A phenylalanine on a loop stands out at this site on the DUF5655 domain-containing protein of Candidatus Marsarchaeota group 2, the target of an 81-residue helical minibinder.

Target sequence: MSSVFDRLSEDKKRVLSELRAQIMQLDSEIIEQVRPHRIVYSKNFLMMDFAEITLKGNAIQVTPISREANKTETVLVNDPESIQRAIDVVRAALKRLTD

Starting binder: SDRELERILREYAAAARRGVALLAANIRENPGAEIVHPNARRYKRLALRELRKLERRIERAGNRRLLRRVRKVMREVRAAF

Modelled complex:
């Protein structure tokens, strides 16, 4: 077992797979790292982190990574509408790196 | 200037070596190659693209020492994974 995400139900694994695929579609320079307790998304070969996926209990959470903001918006992901909200948050975080 | 090119090379070399090390560790932690190898190959492509841009700038500057150094980093990245 290489990560906590391996223990998710099949339905949640399908949701996670779709979320991961849509994040990777946002930019051709995104690098994904699956770690034991989170998935980290970084921009380009400099590995500038901008978002992560974690679990709270069995709930999938998406969180932008920011050192400049005191407030971090976490999105719970369980259906297509929440995937879209997470993608909007991740896209904004990615844009802040490139602006 | 040669000084500026050397500064950029140090930054790019450190970043590329760190990125290779992180993704190599991620591959070892996730022995299912299909999950991690596409990301490692994407990283390699991105790193080599930027290093080649720097290589061309160094070639134009005519600095053979820096040219050898950037080419060494590129070889290390090519050999990764």
């Amino acid at each position: 077992m290489s990560s906590v995400f391996d223990r998710l139900s099949e339905d949640k694994k399908r949701v996670l797979s779709e979320l991961r695929a849509q994040i990777m579609q946002l930019d051709s320079e995104i690098i994904e790292q699956v770690r034991p307790h989170r998935i980290v998304y970084s921009k380009n070969f400099l590995m500038m982190d901008f978002a992560e996926i974690t679990l709270k209990g069995n709930a999938i959470q998406v969180t932008p990574i920011s050192r400049e903001a005191n407030k971090t918006e976490t999105v719970l992901v369980n259906d297509p509408e929440s995937i879209q909200r997470a993608i909007d948050v991740v896209r904004a975080a990615l844009k802040r790196l490139t602006d | 200037s040669d000084r500026e090119l050397e500064r950029i090379l140090r930054e790019y070399a450190a970043a590329a070596r760190r990125g290779v090390a992180l993704l190599a560790a991620n591959i070892r932690e996730n022995p299912g190659a299909e999950i991690v190898h596409p990301n490692a190959r994407r990283y390699k492509r991105l790193a080599l693209r930027e290093l080649r841009k720097l290589e061309r700038r160094i070639e134009r500057a005519g600095n053979r020492r820096l040219l050898r150094r950037v080419r060494k980093v590129m070889r290390e990245v090519r050999a990764a994974f």

All structures and binding changes here are computed predictions, not observations. Each candidate makes substitutions in the working design, the best binder so far.

Q: Binder N30 hydrogen-bonds to the target's V34 backbone, and binder A47 rests on that phenylalanine, F45. What is the binding consequence of N30D/A47L?

A: A large predicted decline. No reliable pose emerges, so contacts cannot explain it.

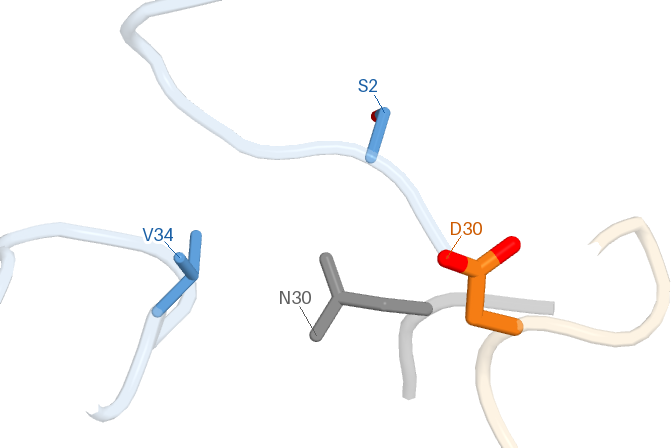
N30D, with the old side chain gray, the new one orange, and target S2 and V34 blue. These views use one predicted model apiece and draw its polar contacts as dashes; the text follows the consensus of the predictions, so the two can differ.

Q: Binder N30 and N39 hydrogen-bond to the target backbone at V34 and E32, respectively. Is binding preserved with N30Y/N39E?

A: No, predicted binding is reduced. Both bonds vanish, and binder N26 loses target Q33 and V34, suggesting a loosened hold on this strand.

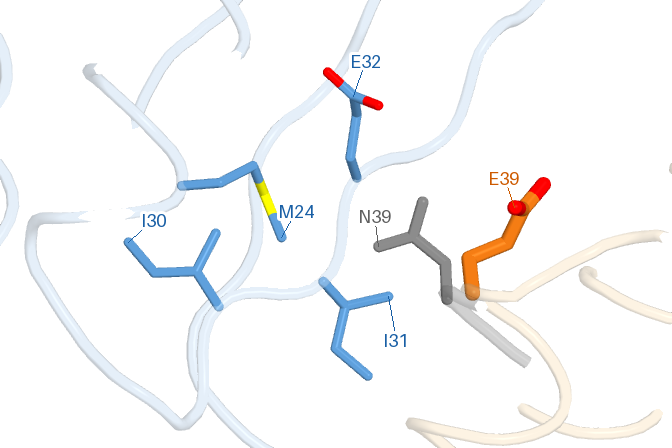
N39E beside target I31 and E32.

Q: In the first helix, A16 and G19 graze target F45 and M47, respectively. Does A16F/G19V leave binding better or worse?

A: Far worse in the model, with no convincing placement. The added bulk may not fit.

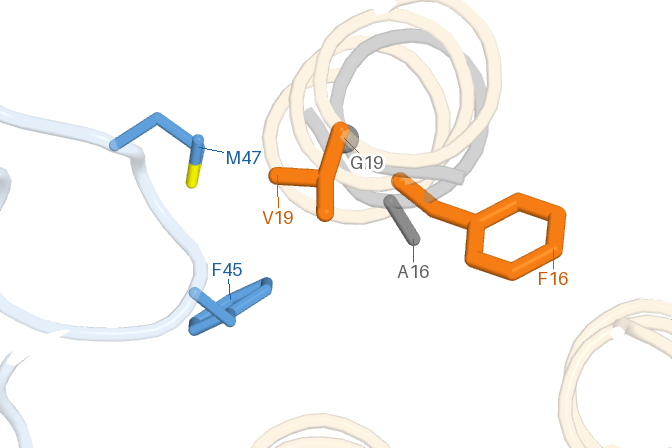
A16F/G19V laid onto the earlier pose, with target F45 and M47.

Q: Binder N26 contacts target Q33 and bonds to the V34 backbone, while binder E50 lies against target F45, near E29. What does N26S/E50D do to binding?

A: Predicted binding declines. S26 keeps the bond, and D50 keeps F45 while escaping the like charge. The lost Q33 packing may be the cost.

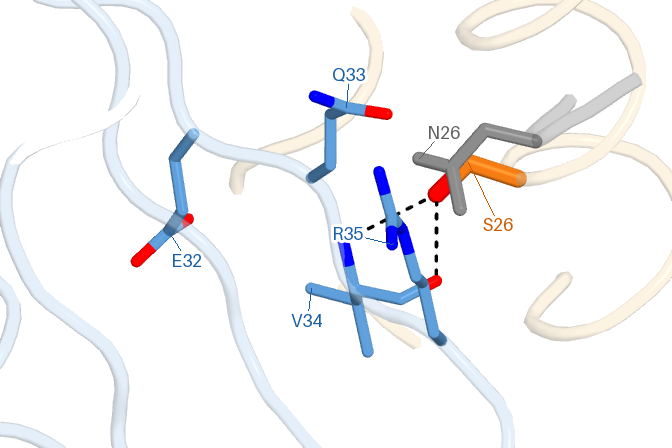
N26S beside target Q33 and V34.

Q: Binder N30 bonds to target V34. Binder Y43 nestles among target I31, F45 and M47, bonding to the F45 backbone, and R49 forms a salt bridge with target E29. Does binding survive N30Y/Y43L/R49Y?

A: No, it is predicted to fall sharply, leaving no dependable pose. Removing several polar anchors together is a plausible cause.

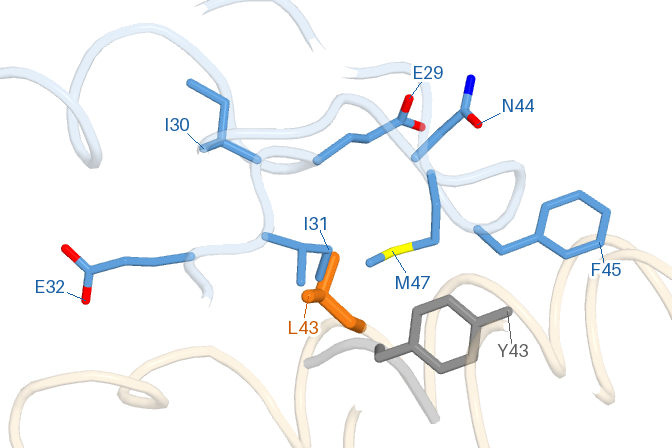
Y43L laid onto the earlier pose, with target I31, F45 and M47.

Q: Binder A15 touches target L46, the binder's own L46 touches target E29 and I31, and R49 pairs with that glutamate. Is A15S/L46F/R49K better or worse?

A: Far worse, as computed. The binder's position is too uncertain to single out a cause.

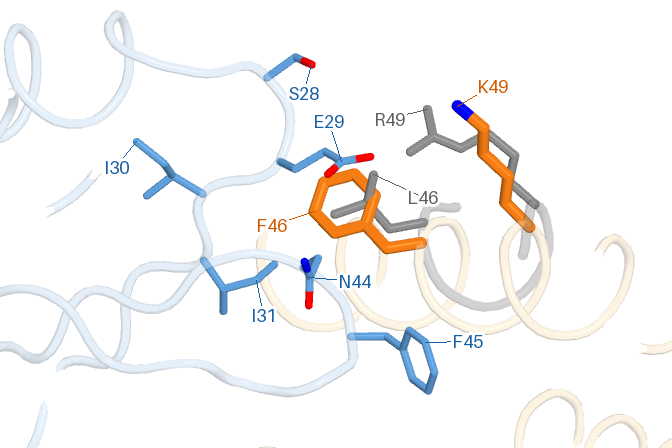
L46F/R49K beside target E29 and I31.

Q: With A15 against target L46 and N30 bonded to target V34, what follows from A15W/N30F?

A: A steep drop in predicted binding. No trustworthy complex forms, perhaps because the large rings are hard to accommodate.

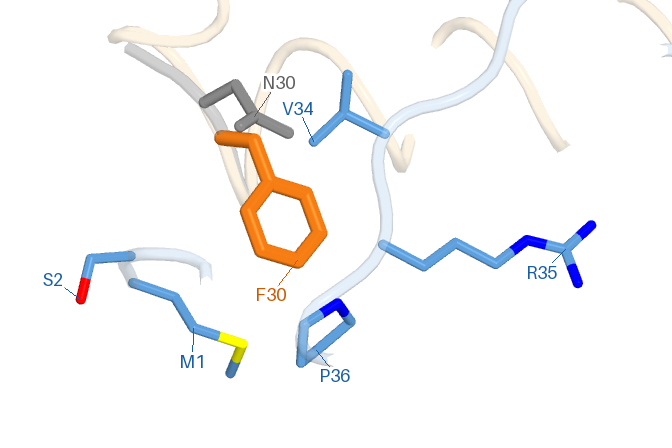
N30F beside target S2, V34 and R35.

Q: N30R/A47M lengthens the binder side chains that meet target V34 and F45. Is binding maintained?

A: No, modelled binding is much reduced and the pose unresolved. Both candidates enlarging A47 fare badly, which hints at crowding, but both also change N30.

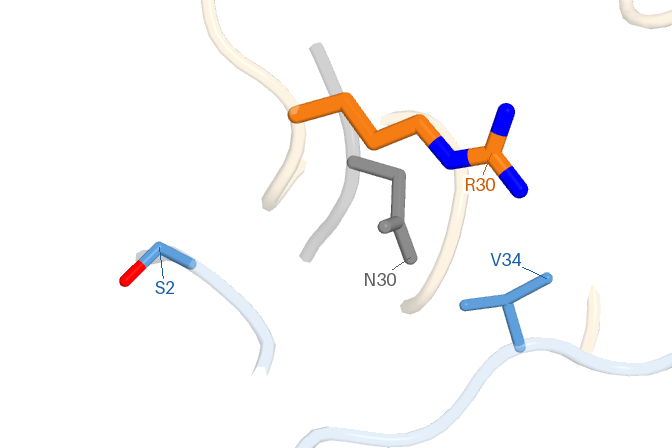
N30R beside target S2 and V34.

Q: On the second helix, L46 leans on target E29 and I31, and E50 on target F45. Does L46G/E50Y help or hurt?

A: It hurts predicted binding greatly, and no clear pose results. Glycine may both remove packing and destabilize the helix.

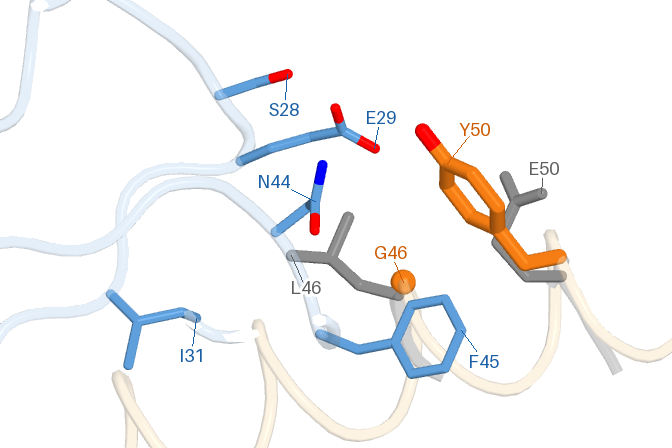
L46G/E50Y beside target E29, I31 and F45.

Q: Binder A16 brushes target F45, while Y43 and A47 press against it. What is the effect of A16K/Y43F/A47G?

A: A large computed decline, without a credible pose. Phenylalanine lacks tyrosine's hydroxyl for the backbone bond, though the other substitutions may also contribute.

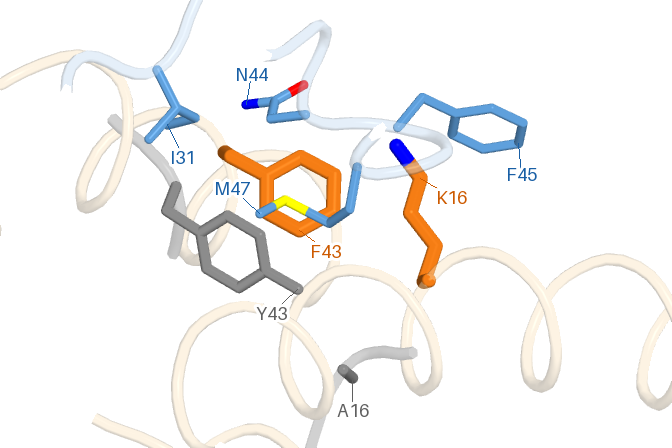
A16K/Y43F beside target F45 and M47.

Q: Binder N39 bonds to the target's E32 backbone, and L51, further along the second helix, has no lasting contact. Is binding preserved with N39L/L51F?

A: Preserved and improved in the prediction, making this the working design. F51 reaches target F45, whereas L39 only skims target I31 and E32, and binder R42 leaves I31. The new aromatic contact may outweigh the lost bond.

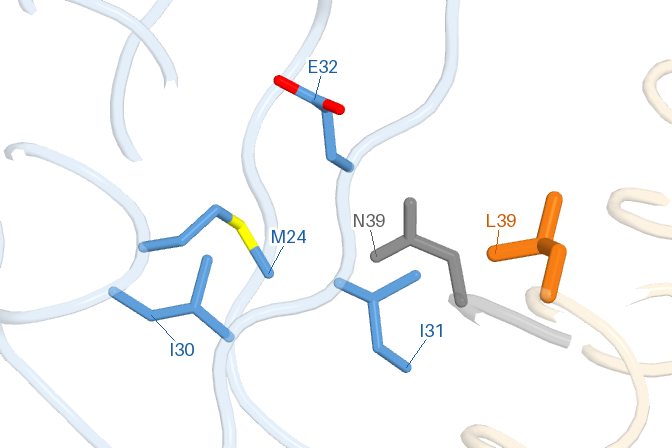
N39L beside target I31 and E32.

Q: Binder Y12 sits against target F45, N30 bonds to target V34, and I35 has no steady partner. Is Y12W/N30H/I35M better or worse?

A: Far worse, by prediction. W12 retains F45, but H30 merely grazes target M1, and binder L23 and N26 lose their packing on target I31 and Q33. The hold on the strand appears to slip.

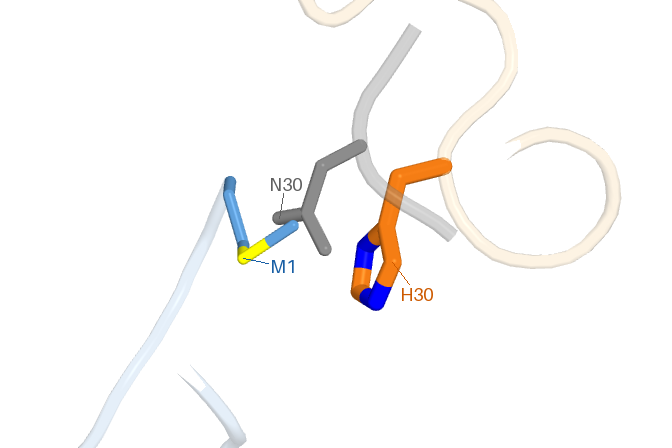
N30H near target M1, with the old binder laid onto the new pose.

Q: Binder L22 lightly touches target Q33, R35 and M47, and Y43 bonds to the target's F45 backbone. What comes of L22K/Y43F?

A: A large predicted loss, with no settled pose. The missing hydroxyl is again a suspect, as is lysine's charge near target R35.

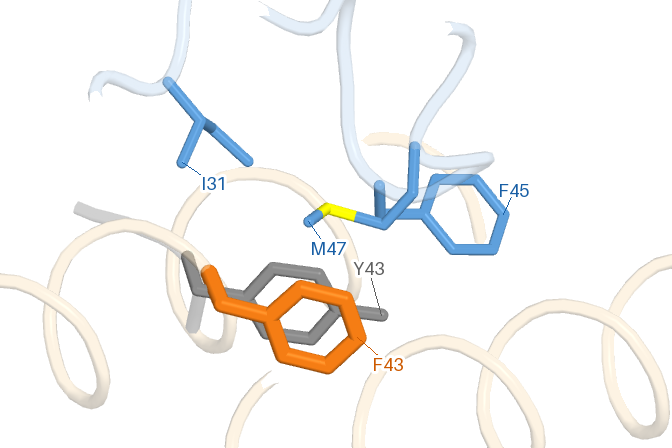
Y43F beside target I31, F45 and M47.

Q: L22E/A33D replaces that same leucine and a loop alanine with no stable contact. Does binding hold up?

A: No, it weakens in the model. E22 keeps the light contacts and D33 only brushes target V34. Binder L39 and R42 actually gain packing, so the contacts do not readily explain the decline.

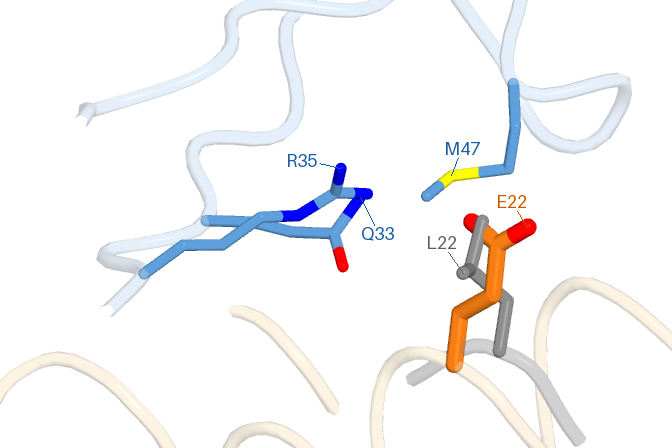
L22E beside target Q33, R35 and M47.

Q: Binder A33 is unengaged, and L39 skims target I31 and E32. Does A33D/L39T leave binding better or worse?

A: Better, as predicted, and it becomes the working design. D33 forms a salt bridge with target R20 despite the nearby E32, and T39 fits against target I31 and E32. Binder I35 also reaches R20, while binder L46 leaves I31. D33 made no such bridge alongside L22E, so it probably depends on its surroundings.

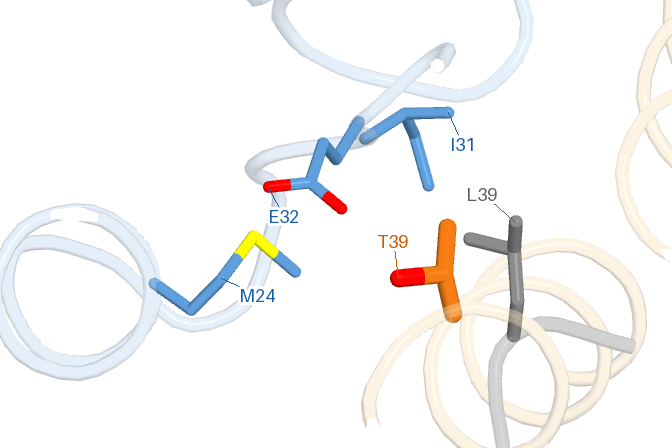
L39T near target I31 and E32, with the old binder laid onto the new pose.

Q: Binder Y12 meets target F45, L23 meets target I31, and T39 meets target I31 and E32. What is the consequence of Y12I/L23H/T39V?

A: A large predicted decline. I12 and V39 keep their partners, but H23 makes only glancing contacts, and binder R42 loses its bond to the target's M24 backbone. Poorer packing at position 23 may contribute.

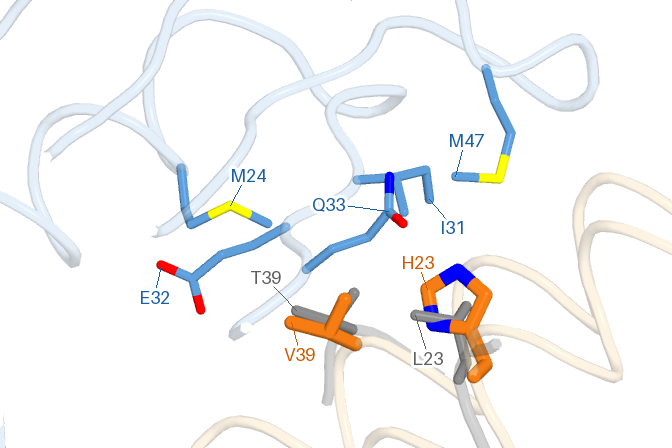
L23H/T39V beside target I31, E32 and M47.

Q: Binder L22 now rests on target M47, and E50 on target F45. Is binding preserved with L22N/E50F?

A: Yes, predicted binding is about equal, and the working design stays unchanged. F50 keeps F45 while N22 loosens from M47, perhaps offset by new packing from binder Y12, A16 and L23.

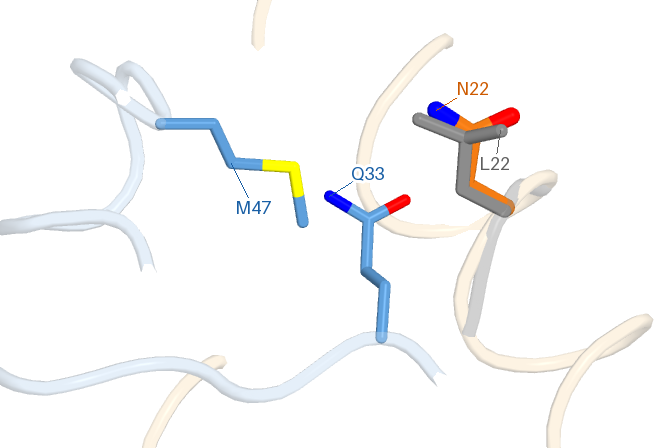
L22N beside target Q33 and M47.

Q: Binder E6 has no regular contact, Y12 touches target F45, and N30 now lies against target V34. Is E6R/Y12W/N30H better or worse?

A: Better in the model, and all three substitutions carry forward. R6 stays unengaged, W12 keeps F45, H30 spans target S2 and V34, and binder F51 regains F45. Y12W/N30H fared badly with I35M in an earlier design, so context seems decisive.

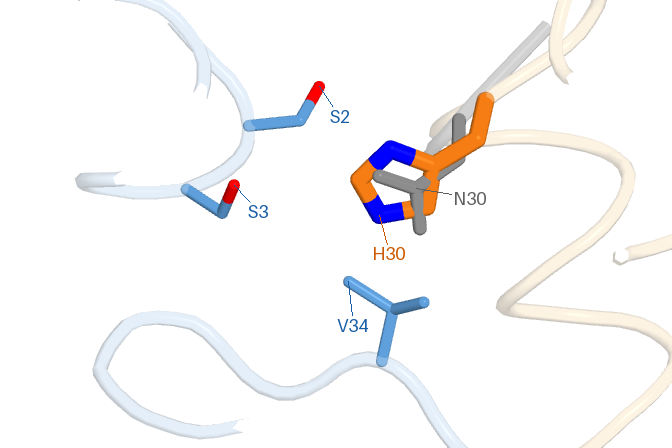
N30H beside target S2, S3 and V34.

Q: Binder L23 contacts target I31, the binder's E29 backbone bonds to target S2, and H30 touches target S2 and V34. What does L23Y/E29D/H30F do to binding?

A: Predicted binding falls steeply. Y23 adds a bond to the target's E32 backbone and F30 spreads onto target S3 and R35, while D29 trades the S2 bond for target M1. That lost bond may matter, but the contacts give no clear explanation.

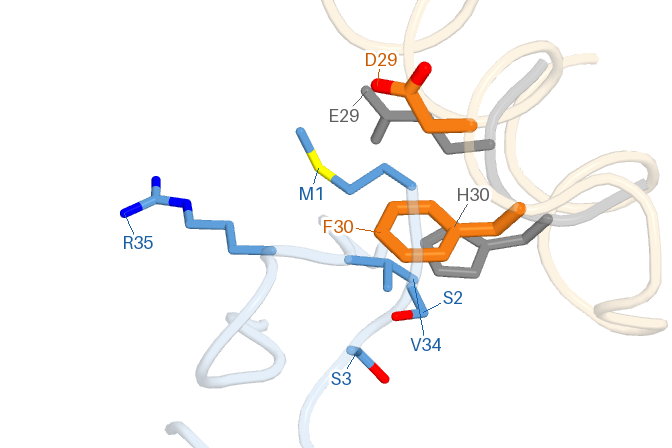
E29D/H30F beside target M1, S2 and V34.

The best design overall carries E6R/Y12W/N30H/A33D/N39T/L51F. It is predicted to bind far better than the start, with a confidently modelled interface.

Final binder: SDRELRRILREWAAAARRGVALLAANIREHPGDEIVHPTARRYKRLALREFRKLERRIERAGNRRLLRRVRKVMREVRAAF

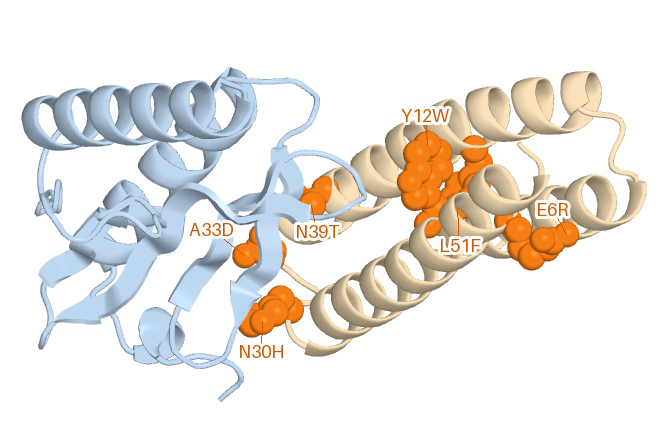
The final complex, with the target pale blue, the binder pale orange and the changed side chains as orange spheres.

The predictions favor surrounding target F45 with aromatic side chains at binder positions 12, 43 and 51, beside a small A47. Tyrosine suits position 43, where it also bonds to the target backbone. Along the target strand from I31 to V34, they favor leucine at binder position 23, asparagine at 26, a compact threonine at 39 and, in this setting, histidine at 30. Binder D33 and R49 complement the charges of target R20 and E29, while binder R42 bonds to the target backbone around S28.

Candidates that enlarge A15, A16, G19 or A47, remove the Y43 hydroxyl, or replace binder L23 or L46 are all predicted to bind much worse. These are changes to avoid, though each comes with other substitutions and none can be blamed alone.